User: The target is a TetR/AcrR family transcriptional regulator C-terminal domain-containing protein from Gammaproteobacteria.

Target sequence: HAEVALREQLRDLLTGKMRTLNDSSFLDLARVVVGATIHSPERAQVWLARINEREETFSAWIRAAQKDGRLKPVDPGFAATQVHALLKSFAFWPQVTFGAALLSPEKQDEIVESTLNLFLGWYEKPTAS

Starting minibinder: MRKEEKKELRKKILDKLYKQGQELADKIDNPSDGDSEEEIDKILDELFDVFELYEYYKFIIDQ

Modelled complex:
């Protein structure tokens, strides 16, 4: 029961993030921000700091699951960064930097499932059996 | 009814944020004569605010 609930909780978070990323207006705005900051490390650091403040949702979820004994010990910020990287490598950076098309619903589902398998396959604690 | 009104409000908010973001982008790409680095940084801060609000409304409303 808890294992099913954990996977579905993470699926909901990943799906919500994927919907945000798979939005042409969002990606247009992101492209402007990237373009305005990519040649200025100082401005890029300001942007990075704001991103880190806003992406607390995964870190908080990871901390709660660890407190409940469901995930292995790991720095929650590090693990959250890995999750975001898995999504953004398909749904963000190609679109922002190379003009790739938005992902099909089938590809979105594939990436979400793969991310669930990779993350939980490593970080989920086994149930007592 | 109320669900449909939320969808329309969300669309209006997102459209407005997108337009604001594009206007800020134009200022960064076409700076006025005499714009200082400080003025450009303020425009960037506004753009960051618009981007974060867009993401917030997109993410929260879709839940």
């Amino acid at each position: 029961h808890a294992e099913v609930a954990l996977r579905e909780q993470l699926r909901d978070l990943l799906t919500g993030k994927m919907r945000t990323l798979n939005d042409s207006s969002f990606l247009d705005l992101a492209r402007v921000v990237v373009g305005a900051t990519i040649h200025s490390p100082e401005r890029a650091q300001v942007w990075l700091a704001r991103i880190n403040e806003r992406e607390e949702t995964f870190s908080a979820w990871i901390r709660a699951a660890q407190k409940d004994g469901r995930l292995k010990p790991v720095d929650p910020g590090f693990a959250a960064t890995q999750v975001h990287a898995l999504l953004k490598s398909f749904a963000f950076w190609p679109q922002v930097t190379f003009g790739a098309a938005l992902l099909s619903p089938e590809k979105q589902d594939e990436i979400v499932e793969s991310t669930l398998n990779l993350f939980l396959g490593w970080y989920e604690k086994p149930t007592a059996s | 009814m109320r669900k449909e009104e939320k969808k329309e409000l969300r669309k209006k908010i997102l459209d407005k944020l997108y337009k604001q973001g594009q206007e800020l982008a134009d200022k960064i790409d076409n700076p006025s004569d005499g714009d200082s680095e400080e003025e450009i940084d303020k425009i960037l801060d506004e753009l960051f605010d618009v981007f974060e609000l867009y993401e917030y409304y997109k993410f929260i409303i879709d839940q």

Reply: Every structure and outcome here is a model prediction, not an experimental measurement.

User: Assume Y18I and K58E are introduced into the binder. Is binding predicted to drop?

Reply: Yes, it's predicted to drop sharply, so the starting design remains our reference. Binder Tyr18 lies against target Ser25, Asp28 and Leu29 and hydrogen-bonds to Asp28, whereas isoleucine reaches only Ser25. Reversing the charge of binder Lys58 removes its salt bridge to target Asp23. Either loss could be responsible.

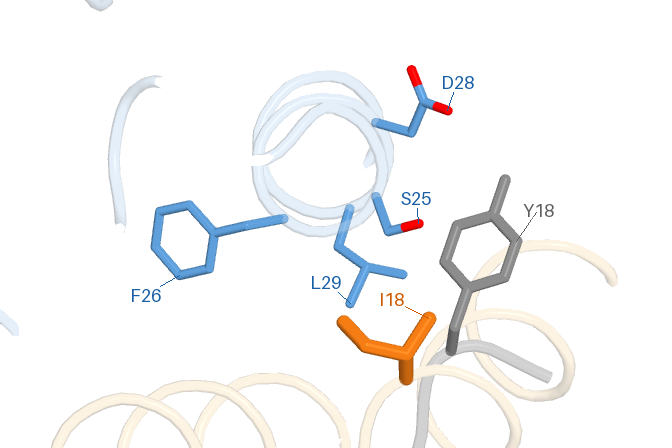
Y18I beside target Ser25, Asp28 and Leu29, with the old side chain gray, the new one orange and target residues blue. Each close-up shows one of several predicted models, with close polar atoms joined by dashes; the text follows the consensus of the predictions, so the two can differ.

User: What is the expected binding outcome of D45E?

Reply: Probably unchanged binding, and the reference stays. Both acids form a salt bridge from the binder's second helix to target Arg50, whose flexible side chain presumably accommodates either length.

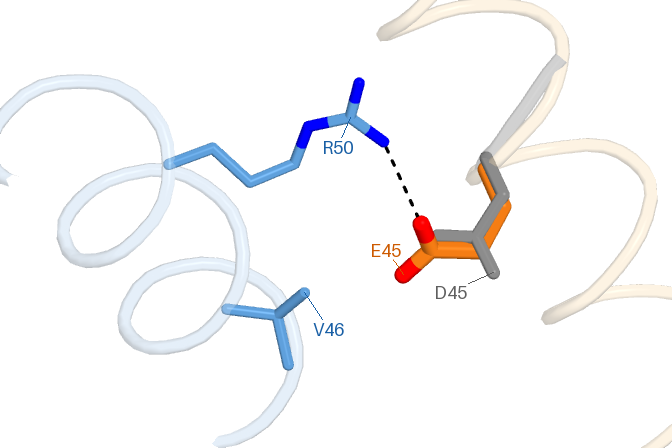
D45E with target Val46 and Arg50.

User: If you tried F48Y with K58Y, what would you anticipate?

Reply: A decline in predicted binding, so neither is kept. Binder Phe48 nestles among target Val33, Thr37, Trp47 and Arg50. Tyrosine holds only the last two, perhaps because its hydroxyl suits that largely nonpolar spot poorly. Binder Tyr58 touches target Arg19, Thr20 and Asp23 but cannot form lysine's salt bridge, which may also matter.

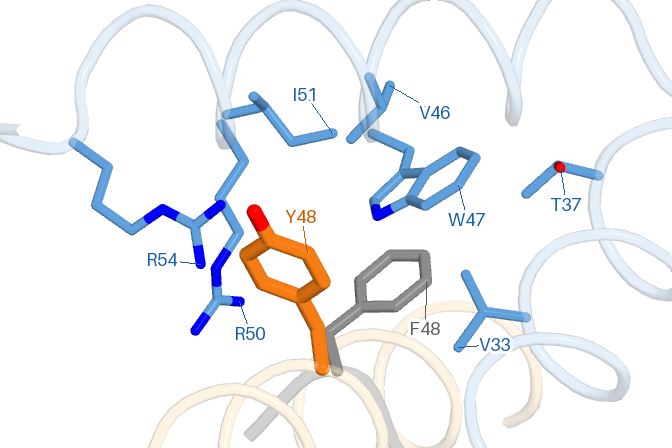
F48Y among target Val33, Thr37, Trp47 and Arg50.

User: Suppose D49Y and E52F go in. Is binding predicted to weaken?

Reply: Yes, a large drop is predicted, and the variant is set aside. Binder Asp49 and Glu52 both pair with target Arg50. Their replacements lose those bridges: Tyr49 finds no stable partner, and Phe52 only rests against target Arg54. This basic patch appears to prefer acids to aromatic rings.

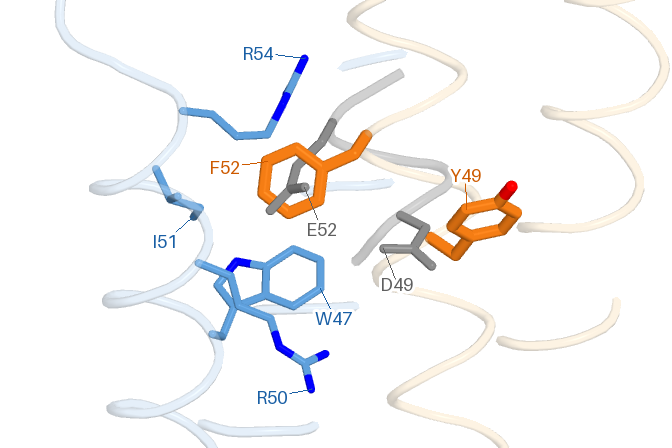
E52F and D49Y with target Trp47, Arg50 and Arg54.

User: What outcome is expected from E52R with Y54H?

Reply: Probably much weaker binding, leaving the reference as it is. Binder Arg52 gives up the bridge to target Arg50 and brings a positive charge close to target Arg54. Binder His54 still meets target Ser25, Phe26 and Leu29 but lacks tyrosine's hydrogen bond to Asp23. Repulsion and the missing bond may both contribute.

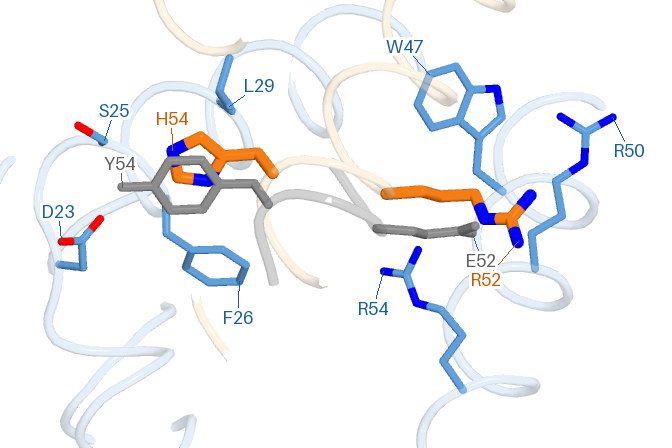
Y54H and E52R with target Asp23, Phe26, Arg50 and Arg54.

User: What would you anticipate from F59E?

Reply: An improvement in predicted binding, making this variant the reference. Binder Phe59, near the end of the second helix, leans on target Gly16 and Lys17. Glutamate instead forms a salt bridge with that lysine, which likely suits a charged neighbor better than a nonpolar ring does.

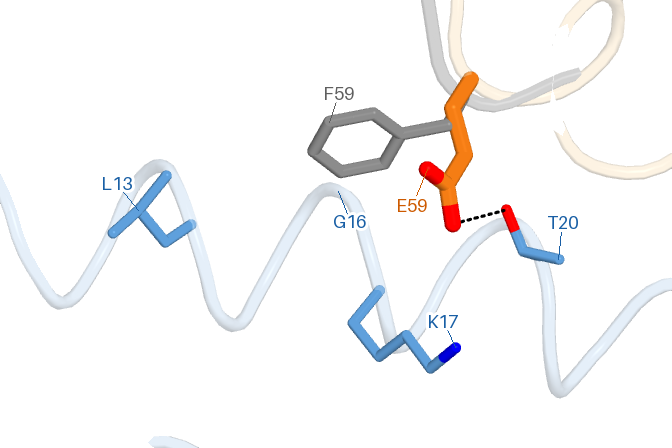
F59E near target Gly16, Lys17 and Thr20.

User: Assume K11R and Y54N are introduced. Does predicted binding fall?

Reply: Yes, it's predicted to fall steeply, and neither is retained. The variant cannot be placed reliably on the target, so its contacts are unknown. In the reference, binder Lys11 has no steady partner, while Tyr54 hydrogen-bonds to target Asp23 and covers Ser25, Phe26 and Leu29. Losing that ring is the likelier cause, though it isn't tested alone.

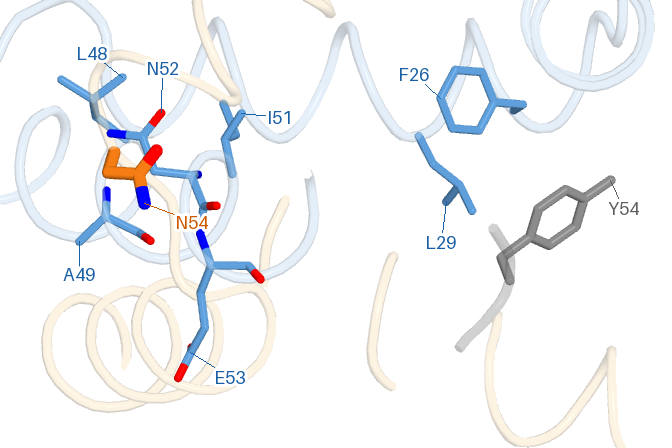
Y54N, with the variant overlaid on the reference pose, showing target Phe26, Leu29 and Ile51.

User: What is the expected outcome of E37K with L44P?

Reply: Probably similar binding, so the reference holds. Binder Lys37 loses glutamate's bridge to target Arg43, while binder Pro44 keeps leucine's contact with that arginine and adds target Trp47. Proline usually strains a helix, but new polar contacts from binder Asp41 and Asp45 may offset the costs.

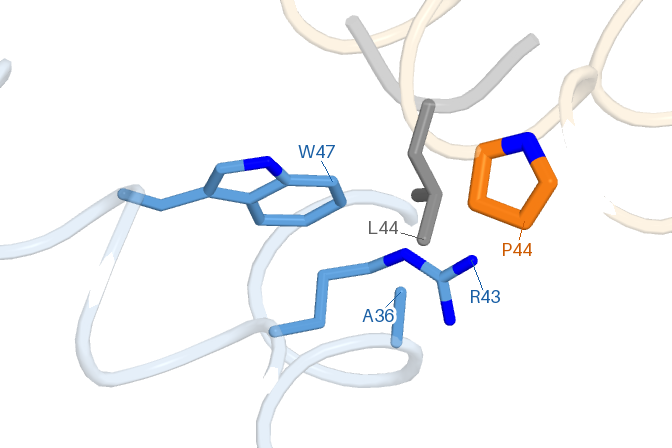
L44P with target Ala36, Arg43 and Trp47.

User: If you tried Y18F with Y54N, what would you anticipate?

Reply: A large decline in predicted binding, so both are discarded. No trustworthy pose emerges to explain it. Chemically, binder Phe18 lacks the hydroxyl that bonds to target Asp28, and binder Asn54 lacks the ring that covers target Phe26 and Leu29, so two neighboring anchors may suffer together.

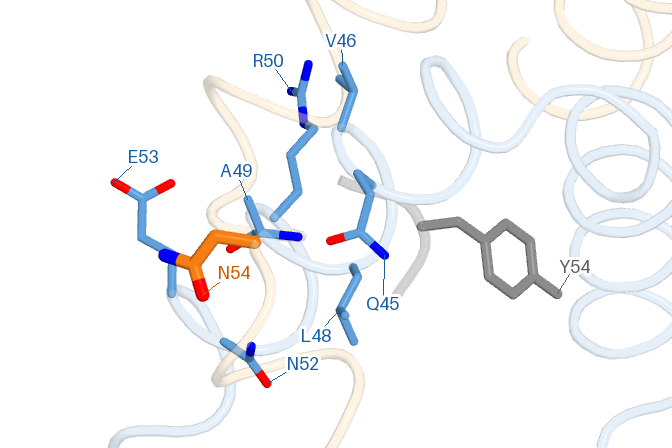
Y54N, with the variant superimposed on the reference pose, showing target Val46, Ala49 and Arg50.

User: Suppose L47F and E55D are made. Is binding predicted to drop?

Reply: No, it's predicted to rise, and both join F59E in the reference. Binder Phe47 keeps leucine's contacts with target Val32 and Val33 and also reaches Leu29, plausibly filling this hydrophobic surface better. Binder Asp55 retains target Phe26 and a bridge to Arg54 but loses the one to Lys17. Elsewhere, binder Asp62 gains a bridge to target Arg19. Neither substitution can be credited alone.

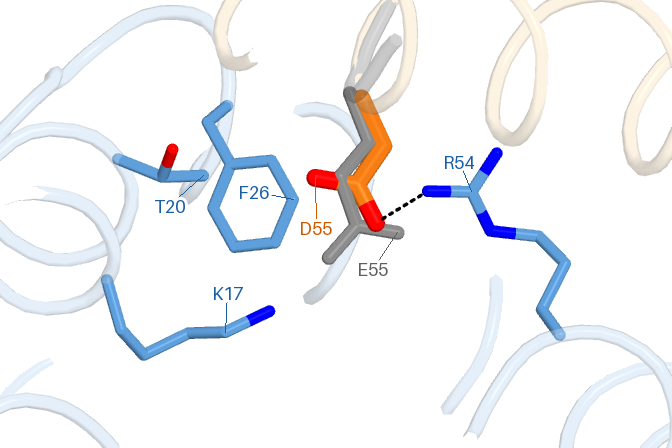
E55D with target Lys17, Phe26 and Arg54.

User: What is the expected binding outcome of D55Y?

Reply: Probably little change, so the binder keeps Asp55. Tyrosine trades the salt bridge to target Arg54 for hydrogen bonds to the target's Lys17 and Glu55, and lies against its Thr20 and Phe26. With contacts also shifting elsewhere, gains and losses seem to cancel.

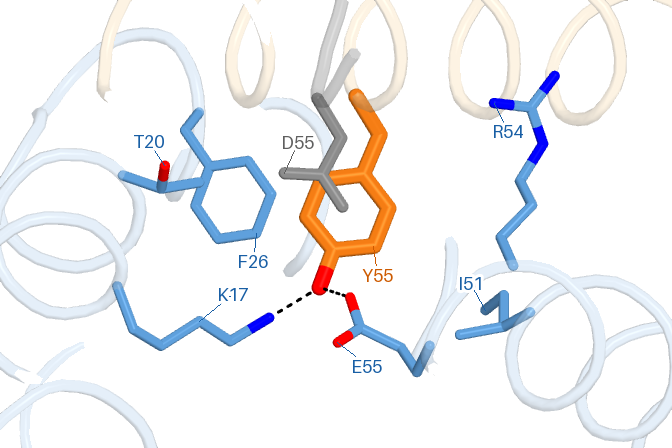
D55Y among target Lys17, Thr20, Phe26 and Glu55.

User: If you tried E59D, what would you anticipate?

Reply: A decline in predicted binding, so Glu59 stays. In the current reference, binder Glu59 only grazes target Thr20, and the shorter aspartate has no lasting contact. Reach may matter, but such a faint contact doesn't really explain the result.

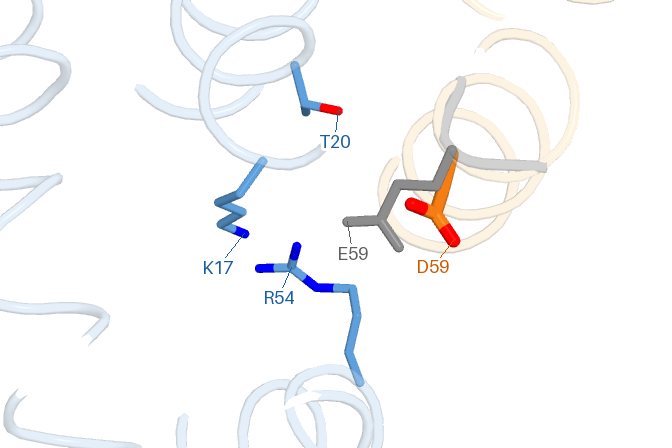
E59D with target Lys17, Thr20 and Arg54.

User: Assume Y18F and Y54N are introduced again, on this newer reference. Is a drop predicted?

Reply: Yes, a severe one is predicted, and the reference is unchanged. Again there is no dependable pose. The intervening substitutions apparently cannot make up for removing binder Tyr18 and Tyr54, with their hydrogen bonds to target Asp28 and Asp23.

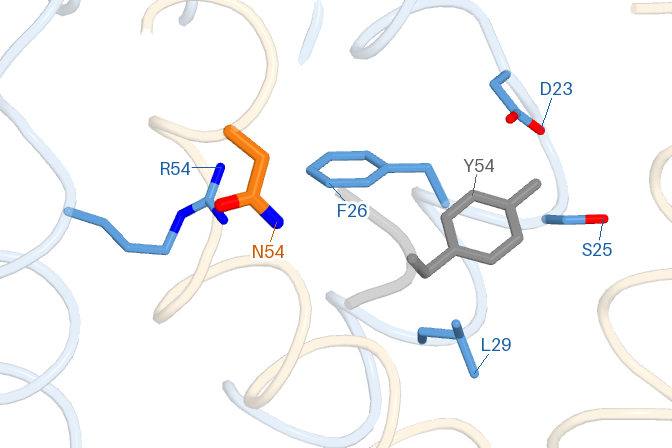
Y54N, with the variant placed on the reference pose, showing target Asp23, Ser25, Phe26 and Leu29.

User: What outcome is expected from D29N?

Reply: Probably unchanged binding, and it isn't carried forward. Neither aspartate nor asparagine at this spot in the binder's first helix steadily engages the target, so the charge seems unimportant.

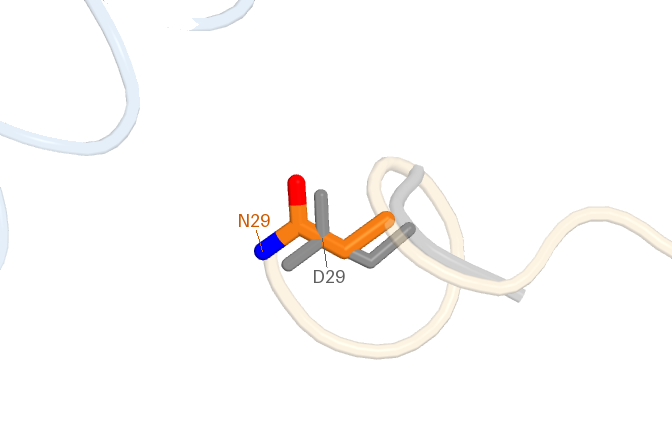
D29N, with no target residue near enough to draw.

User: What would you anticipate from D55E with D62H?

Reply: Stronger predicted binding, so this variant becomes the reference. Binder Glu55 stays against target Phe26 and bridges to Lys17 in place of Arg54. In the binder's terminal loop, His62 still rests on target Arg19, with a hydrogen bond replacing aspartate's salt bridge. Glutamate's extra reach or histidine's ring could help, but their effects aren't separated.

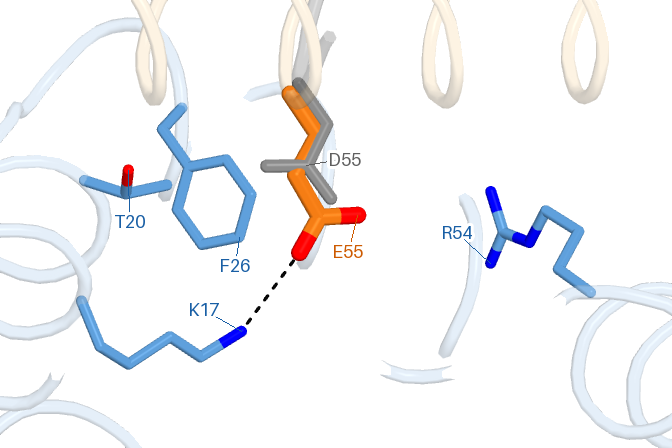
D55E with target Lys17, Phe26 and Arg54.

User: Suppose Y18F and F47L go in. Is binding predicted to weaken?

Reply: Yes, it's predicted to weaken, so neither is adopted. Binder Phe18 preserves the packing against target Ser25, Asp28 and Leu29 but cannot hydrogen-bond to Asp28. Binder Leu47 touches target Val32 and Val33 but no longer reaches Leu29. The hydroxyl, the larger hydrophobic side chain or both seem worth keeping.

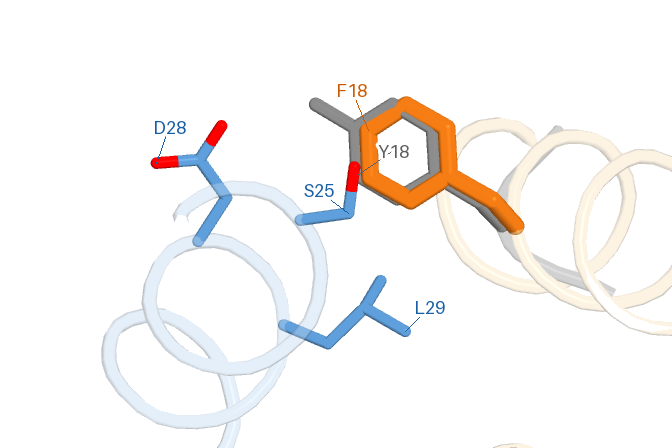
Y18F beside target Ser25, Asp28 and Leu29.

User: Which design comes out best overall?

Reply: The current reference, which is predicted to bind far better than the start and has a confidently modelled interface. It carries L47F, F59E and D62H, with binder position 55 back at its original glutamate.

Final sequence: MRKEEKKELRKKILDKLYKQGQELADKIDNPSDGDSEEEIDKILDEFFDVFELYEYYKEIIHQ

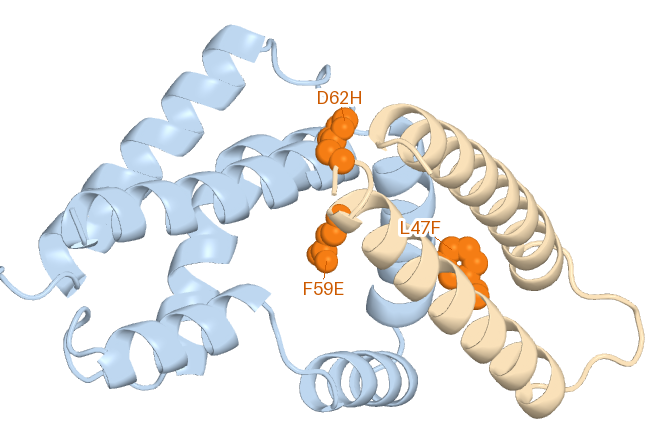
The whole final complex, with the target pale blue, the binder pale orange and side chains that differ from the start as orange spheres.

User: What does this target want from a binder?

Reply: The predictions favor an aromatic center flanked by matched charges. Binder Phe47, Phe48 and Phe51 cover the hydrophobic surface formed by target Phe26, Leu29, Val32, Val33 and Trp47, although Phe51 is never varied. Binder Tyr18 and Tyr54 combine ring packing with hydrogen bonds to target Asp28 and Asp23.

Around that center, the favored design has binder Asp41 facing target Arg43, acids at binder positions 45, 49 and 52 around target Arg50, binder Glu55 at target Lys17, and binder Lys58 at target Asp23. Binder His62 meets target Arg19. At binder position 59, glutamate is preferred to phenylalanine or aspartate, despite having no firm contact in the final model.

Binder positions 29, 37, 44, 45 and 55 appear to tolerate some change. The predictions disfavor variants that shrink the two tyrosines, replace Lys58, add a hydroxyl to Phe48, or swap the acids facing target Arg50 for aromatic or positive side chains. Those warnings all come from paired substitutions, so each one's separate cost remains uncertain.